The target is a helix-hairpin-helix domain-containing protein from Ignavibacteria bacterium.

Target sequence: MATPGKGSQNMININNCSVDELASLPNVGRDKAQDIVSHRPYRSWNDLNNVPGISRDVIDNLRNRVTF

Starting nanobody, numbered sequentially along its chain: QVQLVESGGGSVQAGGSLRLSCAASGSTSGITPMGWYRQAPGKQRELVAAIFSSGSTYYADFVKGRFTISRDNAKNTVYLQMNSLKPEDTAVYYCKALKLSSSGSGKVYPYWGQGTQVTVSS

Predicted complex (target, then binder):
């Protein structure tokens, strides 16, 4: 869910960002970034729960850094 | 155990239209969503469109209303109607399906077709 407010315009869109952008995120790395790309699209956080190898810690880190 | 076969690619002039088809066969239970990626030479595959069994759709921003994805559940087939094609749409288009694991874990796994070439000349 996109958050209204100032200062958050640098969040990345998980559905169209590059593998390199994903891999730069905490606890993601290239292997998880490739898995994220291959399981697009994401309409909600529940869709991310379905991705093998994506832990709760990774999802928690993403909540402040990505949009749908 | 899931096979995806794309068809409908080809060459068209800019402004033209093509309709891609992707038929799924084999163990097709638990598939949702199905959709399309594309890959131009030297580029990474990028999501184009997807459709869920509910009928919900997703389109990449670059589509801008030019493409429409649809699904015939009785045939396990998805279609991508591509209108107002531009040279930058030139790519191999891959069908993809996400299938729910039979293990009960709630995890889904991707299956890919072989791809169909779309070439748009100016």

All structures and binding effects here are computed rather than measured, and may be mistaken.

The first variant is p.Pro33Ser + p.Tyr58Asn + p.Pro110Leu. In the starting binder, Pro33 grazes target Pro41, Tyr58 lies against target Asn15 and Pro41, and Pro110 rests on target His39. The expectation is that these replacements weaken binding. No reliable pose emerges, though losing three rings plausibly costs packing. The starting design remains the template, the best design so far.

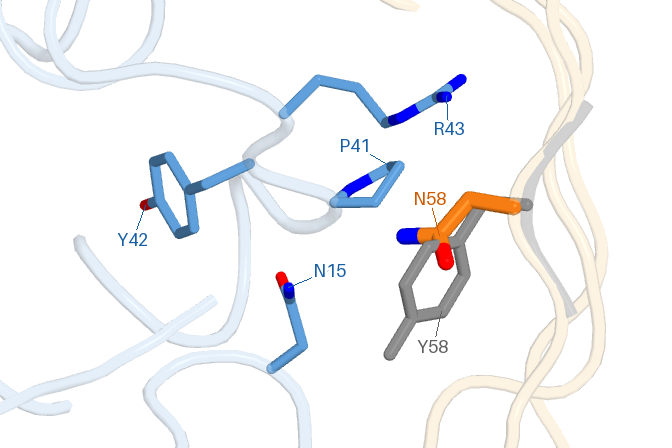
Binder p.Tyr58Asn is overlaid on the earlier pose near target Asn15 and Pro41, with the old side chain gray, the new one orange and target residues blue. The close-ups each come from a single predicted structure, whose polar contacts are dashed; the text counts only contacts that most of the models share.

In p.Phe52Arg + p.Tyr58Arg + p.Tyr109Asn, the outgoing Phe52 contacts target Pro41 and Arg43, Tyr58 target Asn15 and Pro41, and Tyr109 target Pro52. With these replacements present, the binder's hold is predicted to loosen. Its placement is uncertain, but two new positive charges near target Arg43 may be repelled.

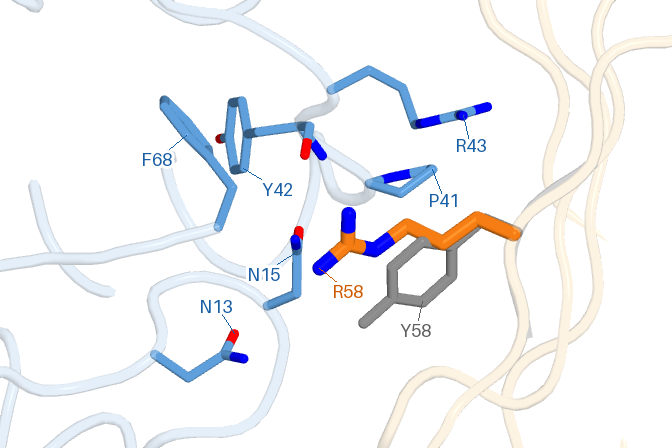
Binder p.Tyr58Arg is overlaid on the earlier pose near target Asn15, Pro41 and Arg43.

Variant p.Ala50Arg + p.Ser56Arg + p.Gly106Trp enlarges three small residues: Ala50 sits on target Pro41, while Ser56 and Gly106 skim target Arg43 and Asn50, respectively. Modelled binding moves downward relative to the template. The complex is poorly defined; crowding at target Pro41 and repulsion from Arg43 are possible causes.

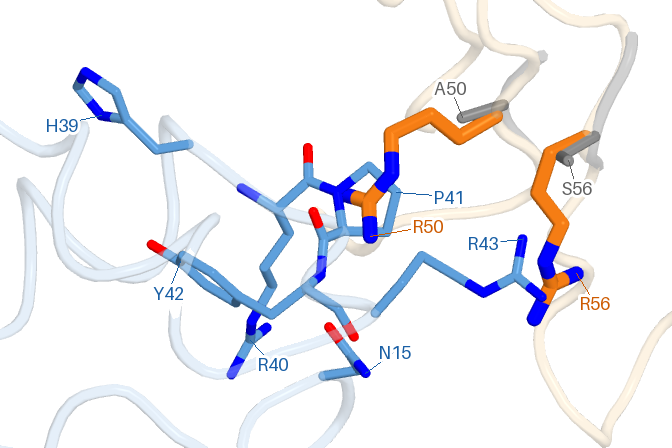
Binder p.Ala50Arg + p.Ser56Arg is overlaid on the earlier pose around target Pro41 and Arg43.

Next comes p.Ser56Asp + p.Tyr58Met + p.Val108Gly. Ser56 skims target Arg43, Tyr58 covers target Asn15 and Pro41, and Val108 leans on target Asn50 while its backbone hydrogen-bonds to that residue and His39. This variant is predicted to bind better, and becomes the template.

Asp56 forms a salt bridge with target Arg43, Met58 lies along target Pro41, Tyr42 and Arg43, and Gly108 keeps the backbone bonds. Binder Ser54 also gains a hydrogen bond to the arginine. Charge pairing, backed by a flexible nonpolar neighbor, probably helps, although no replacement is tested alone.

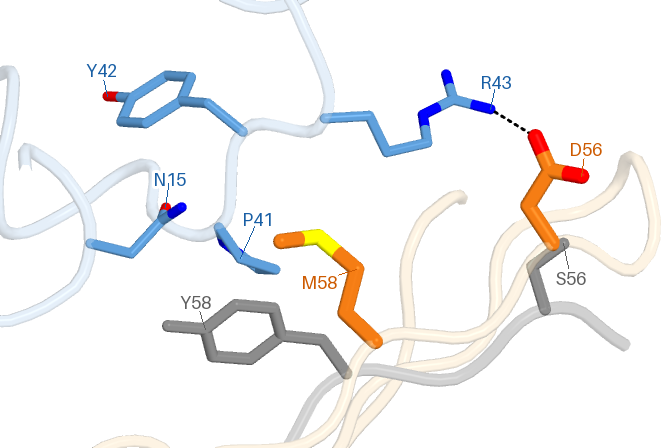
Binder p.Tyr58Met + p.Ser56Asp appears with target Pro41, Tyr42 and Arg43.

Variant p.Asp56Leu + p.Leu98Tyr + p.Lys107Tyr alters the salt-bridging aspartate, the leucine on target His39, and a lysine hydrogen-bonded to the backbone of target Asn49. The forecast is that it greatly weakens binding. No dependable pose is found, but leucine cannot pair with the arginine's charge, which may explain part of the loss.

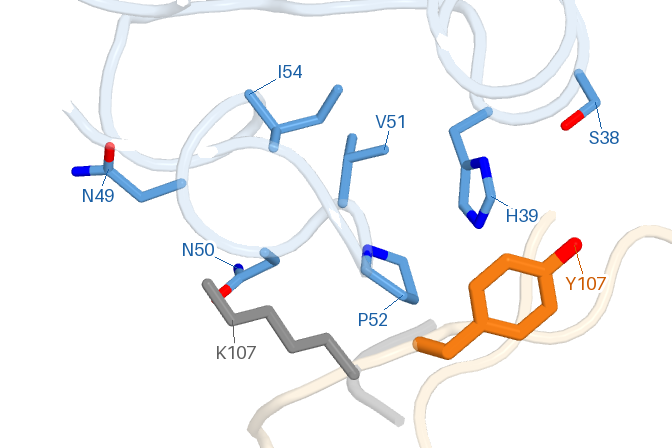
Binder p.Lys107Tyr appears near target Asn49, Asn50 and Pro52.

In p.Asp56Ser + p.Lys107Leu + p.Gly108Val, Asp56 initially pairs with target Arg43, Lys107 bonds to target Asn49, and Gly108 to target His39 and Asn50. Given these replacements, the modelled hold loosens. Leu107 meets target Asn50 and Pro52, and Val108 retains the backbone bonds, but Ser56 scarcely reaches target Arg43. The added packing apparently cannot repay the lost polar contacts.

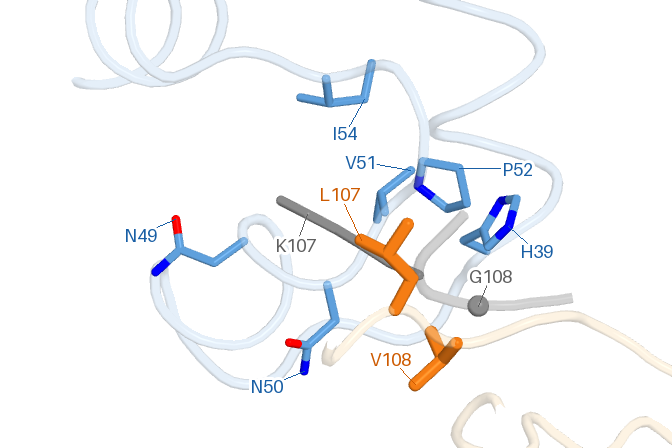
Binder p.Lys107Leu + p.Gly108Val is drawn with target His39, Asn50 and Pro52.

Variant p.Phe52Leu + p.Ser54Asp + p.Gly108Ala changes the ring against target Arg43, the serine bonded to it, and the glycine bonded to target His39 and Asn50. By the calculation, binding moves steeply downward. Without a trustworthy pose the cause is open, though leucine may cover the flat end of an arginine less well than phenylalanine does.

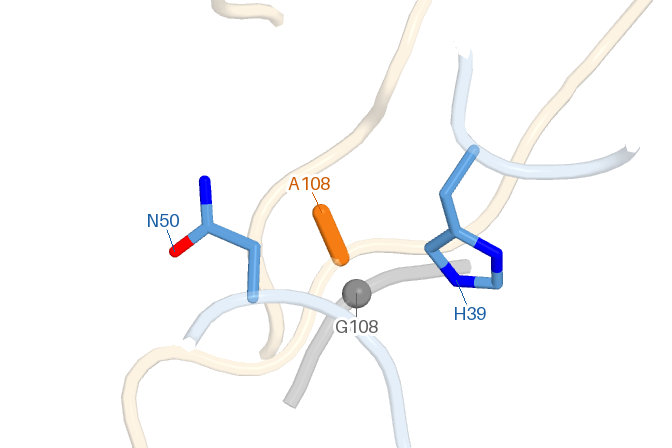
Binder p.Gly108Ala appears beside target His39 and Asn50.

In p.Asp56Glu + p.Lys96His + p.Gly108Thr, the outgoing Asp56 pairs with target Arg43, Lys96 bonds to the target backbone at Ser38 and Arg40, and Gly108 to target His39 and Asn50. This variant is predicted to bind about as well, and the template stays. Glu56 preserves the salt bridge and Thr108 the backbone bonds, while His96 keeps only the bond to target Ser38. Either acid seems to serve at binder position 56.

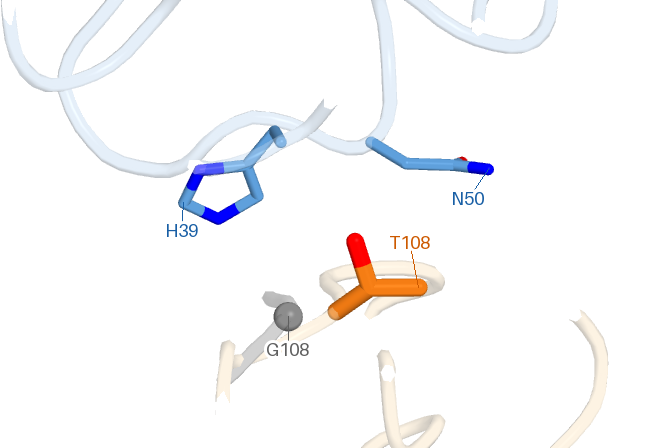
Binder p.Gly108Thr is shown with target His39 and Asn50.

Variant p.Phe52Gly + p.Asp56Ser + p.Gly108Arg replaces the ring and the acid on target Arg43, along with the glycine bonded to target His39 and Asn50. It is expected to weaken binding sharply. The new contacts cannot be assigned, but stripping the target arginine of both partners is a likely contributor.

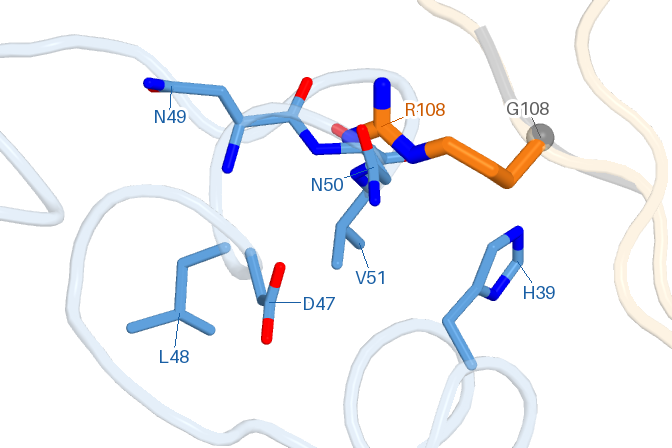
Binder p.Gly108Arg is overlaid on the earlier pose near target His39, Asp47 and Asn50.

In p.Phe52Tyr + p.Ser54Arg + p.Leu98Gln, the original Phe52 and Ser54 engage target Arg43, and Leu98 rests on target His39. Once these are replaced, the predicted hold loosens greatly. No convincing pose results. Arg54 may repel the target arginine, and polar Gln98 may be a poor substitute for leucine's packing.

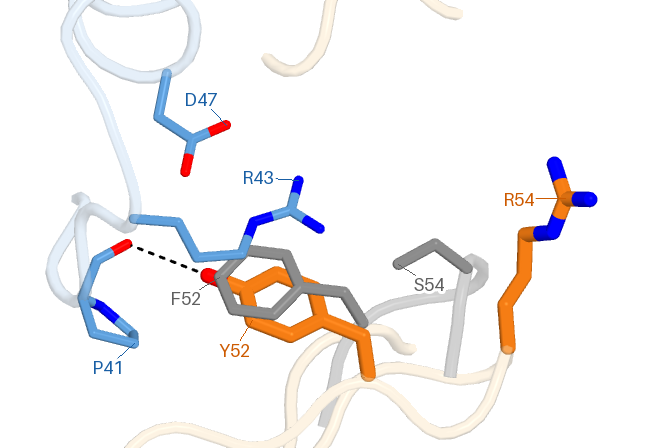
Binder p.Phe52Tyr + p.Ser54Arg appears with target Pro41, Arg43 and Asp47.

Variant p.Ser29Phe + p.Thr32Ile + p.Pro33Asn lies in the first binding loop, CDR1, where Ser29 and Thr32 make no lasting target contact and Pro33 now rests on target Pro41. Computed binding moves upward, and all three replacements enter the template. Asn33 still meets target Pro41, Ile32 brushes target Asn50, and Phe29 finds no steady partner. These contacts do not explain the gain.

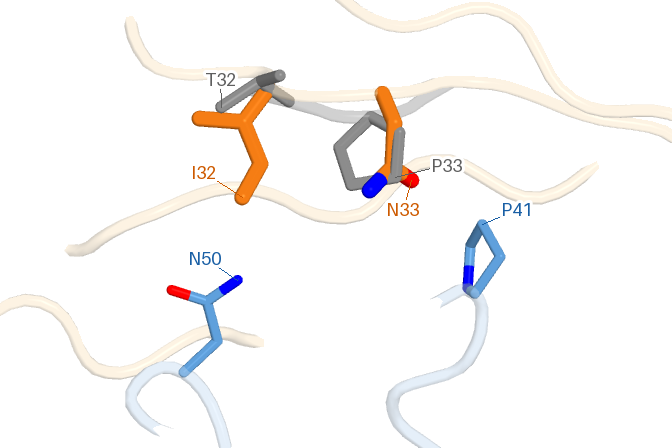
Binder p.Pro33Asn + p.Thr32Ile is drawn with target Pro41 and Asn50.

In CDR3, p.Leu98Ile + p.Gly106Val + p.Tyr109Ala changes the leucine on target His39, a glycine grazing target Asn49 and Asn50, and a tyrosine grazing target His39. This variant is predicted to bind much worse. Ile98 keeps its partner, and Val106 adds packing and a backbone bond to target Asn50. However, binder Gly108 loses its own bond to that residue, and Lys107 releases target Asn49 and Pro52, suggesting that the loop settles less favorably.

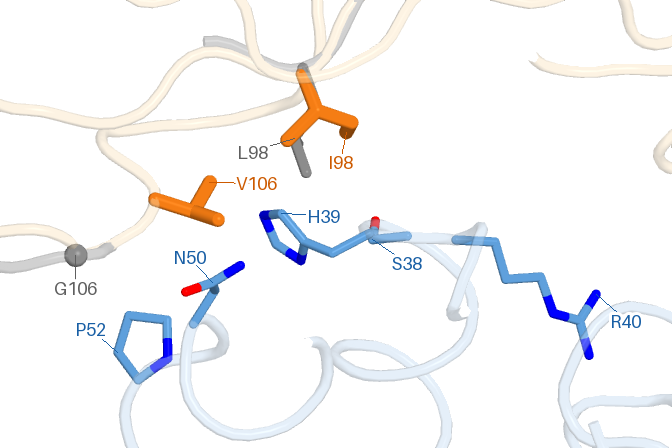
Binder p.Gly106Val + p.Leu98Ile appears near target His39 and Asn50, with the old binder overlaid on the new pose.

Variant p.Asp56Leu + p.Lys107Arg + p.Gly108Val replaces the acid paired with target Arg43, the lysine touching target Asn49 and Pro52, and the glycine bonded to target His39 and Asn50. The prediction is that it weakens binding substantially. The pose is unresolved, but the missing salt bridge is again a plausible cause.

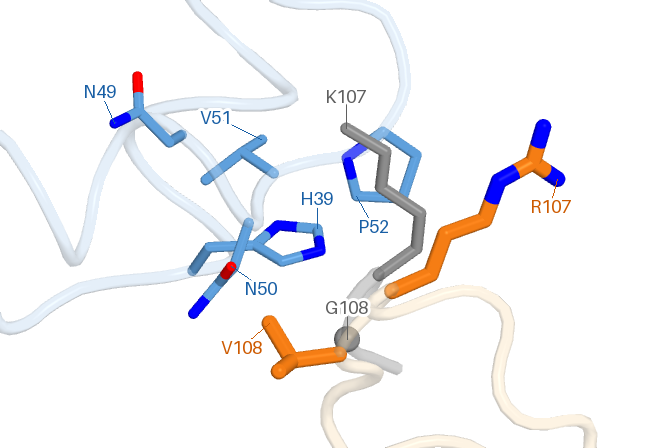
Binder p.Gly108Val + p.Lys107Arg is shown with target His39, Asn49, Asn50 and Pro52.

In p.Ser54Gly + p.Asp56Gly + p.Gly108Leu, the outgoing serine and aspartate hold target Arg43, and the glycine bonds to target His39 and Asn50. With this set present, the computed grip slackens greatly. Neither new glycine keeps a steady contact, and Leu108 lies against both former partners but loses the bond to target Asn50. Losses in both loops probably contribute.

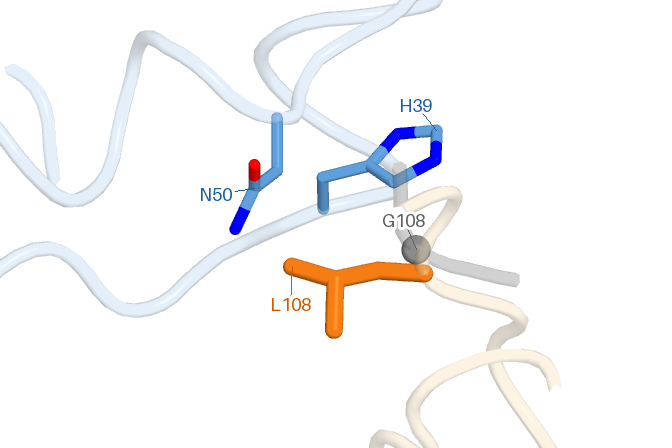
Binder p.Gly108Leu appears beside target His39 and Asn50.

Variant p.Ser54Asp + p.Lys96Ile + p.Pro110Leu changes the serine bonded to target Arg43, the lysine bonded to the target backbone at Ser38 and Arg40, and a proline skimming target Ser38 and His39. Per the model, binding moves upward, and this becomes the template.

The pose shifts. Asp54 joins Asp56 in salt-bridging target Arg43, Ile96 meets target Pro41, and Leu110 covers target Ser38 and Arg40. Binder framework residues Tyr37 and Gln44 now bond to the target backbone at Asn15 and Asn16, respectively. Together these gains appear to outweigh the hydrogen bonds given up. Asp54 and Leu110 each occur in an earlier, poorer variant, so a combination's result is no verdict on each member.

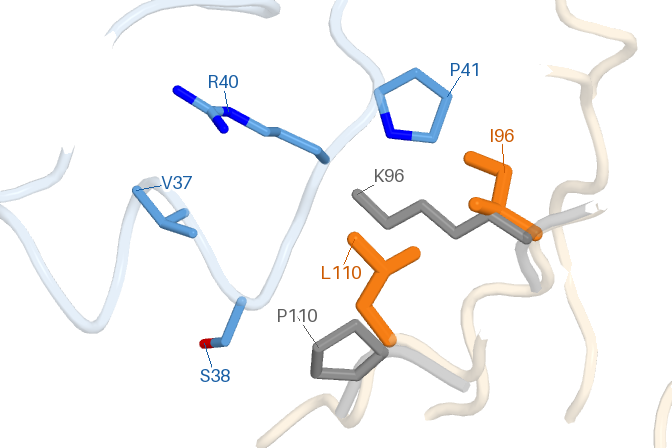
Binder p.Lys96Ile + p.Pro110Leu appears near target Ser38, Arg40 and Pro41, with the old binder overlaid on the new pose.

In p.Asp56Ser + p.Ile96Lys + p.Gly108Ser, Asp56 starts paired with target Arg43, Ile96 against target Pro41, and Gly108 bonded to target His39. This variant is predicted to bind worse. The pose shifts again: Lys96 recovers its bonds to the target backbone, and each serine hydrogen-bonds to its predecessor's partner, but the framework bonds to target Asn15 and Asn16 disappear. That loss and the missing salt bridge may both matter.

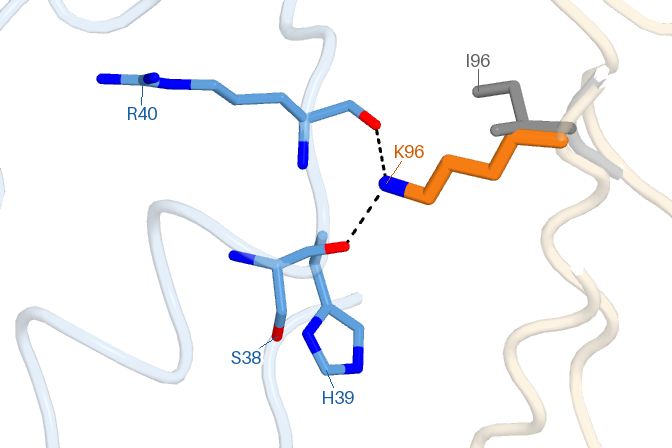
Binder p.Ile96Lys appears near target Ser38, His39 and Arg40, with the old binder overlaid on the new pose.

Variant p.Ala50Ser + p.Asp56Thr + p.Leu110Ser replaces the alanine on target Pro41, the acid on target Arg43, and the leucine on target Ser38 and Arg40. It is expected to weaken binding greatly. Thr56 and Ser110 hydrogen-bond to the same partners, but Ser50 hardly reaches target Pro41 and binder Ile96 leaves it. Hydroxyl groups, which must shed water to bond, seem a poor exchange for charge pairing and nonpolar contact.

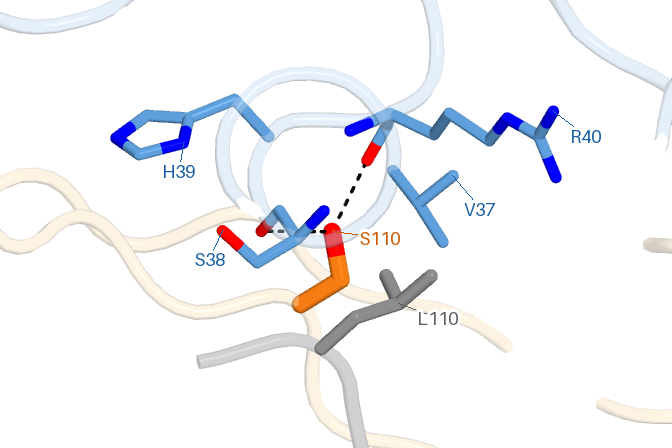
Binder p.Leu110Ser is drawn with target Ser38, His39 and Arg40.

The best design overall is p.Ser29Phe + p.Thr32Ile + p.Pro33Asn + p.Ser54Asp + p.Ser56Asp + p.Tyr58Met + p.Lys96Ile + p.Val108Gly + p.Pro110Leu. It is predicted to bind far better than the start, through a confidently modelled interface.

Final sequence: QVQLVESGGGSVQAGGSLRLSCAASGSTFGIINMGWYRQAPGKQRELVAAIFSDGDTMYADFVKGRFTISRDNAKNTVYLQMNSLKPEDTAVYYCIALKLSSSGSGKGYLYWGQGTQVTVSS

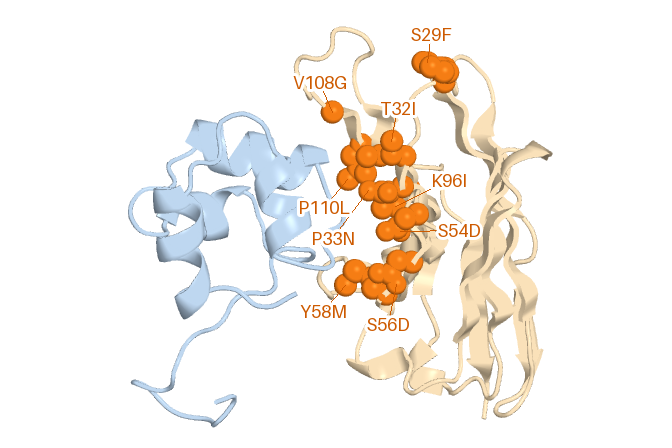
The whole final complex shows the target in pale blue and the binder in pale orange, with side chains that differ from the start as orange spheres.

The predictions favor a binder whose CDR2 surrounds target Arg43 with acids at 54 and 56, phenylalanine at 52 and methionine at 58. Beside this charged site they favor nonpolar side chains: Leu47, Ala50 and Ile96 on target Pro41, Leu98 on target His39, and Leu110 on target Ser38 and Arg40. Hydrogen bonds complete the fit, from the backbones of binder Gly106 and Gly108 to target His39, and from framework Tyr37 and Gln44 to target Asn15 and Asn16.

They disfavor exchanging binder Asp56 for a neutral residue, adding arginine to CDR2, and replacing binder Phe52 or Leu98, even conservatively. Because every replacement is tested alongside others, each of these preferences remains an inference.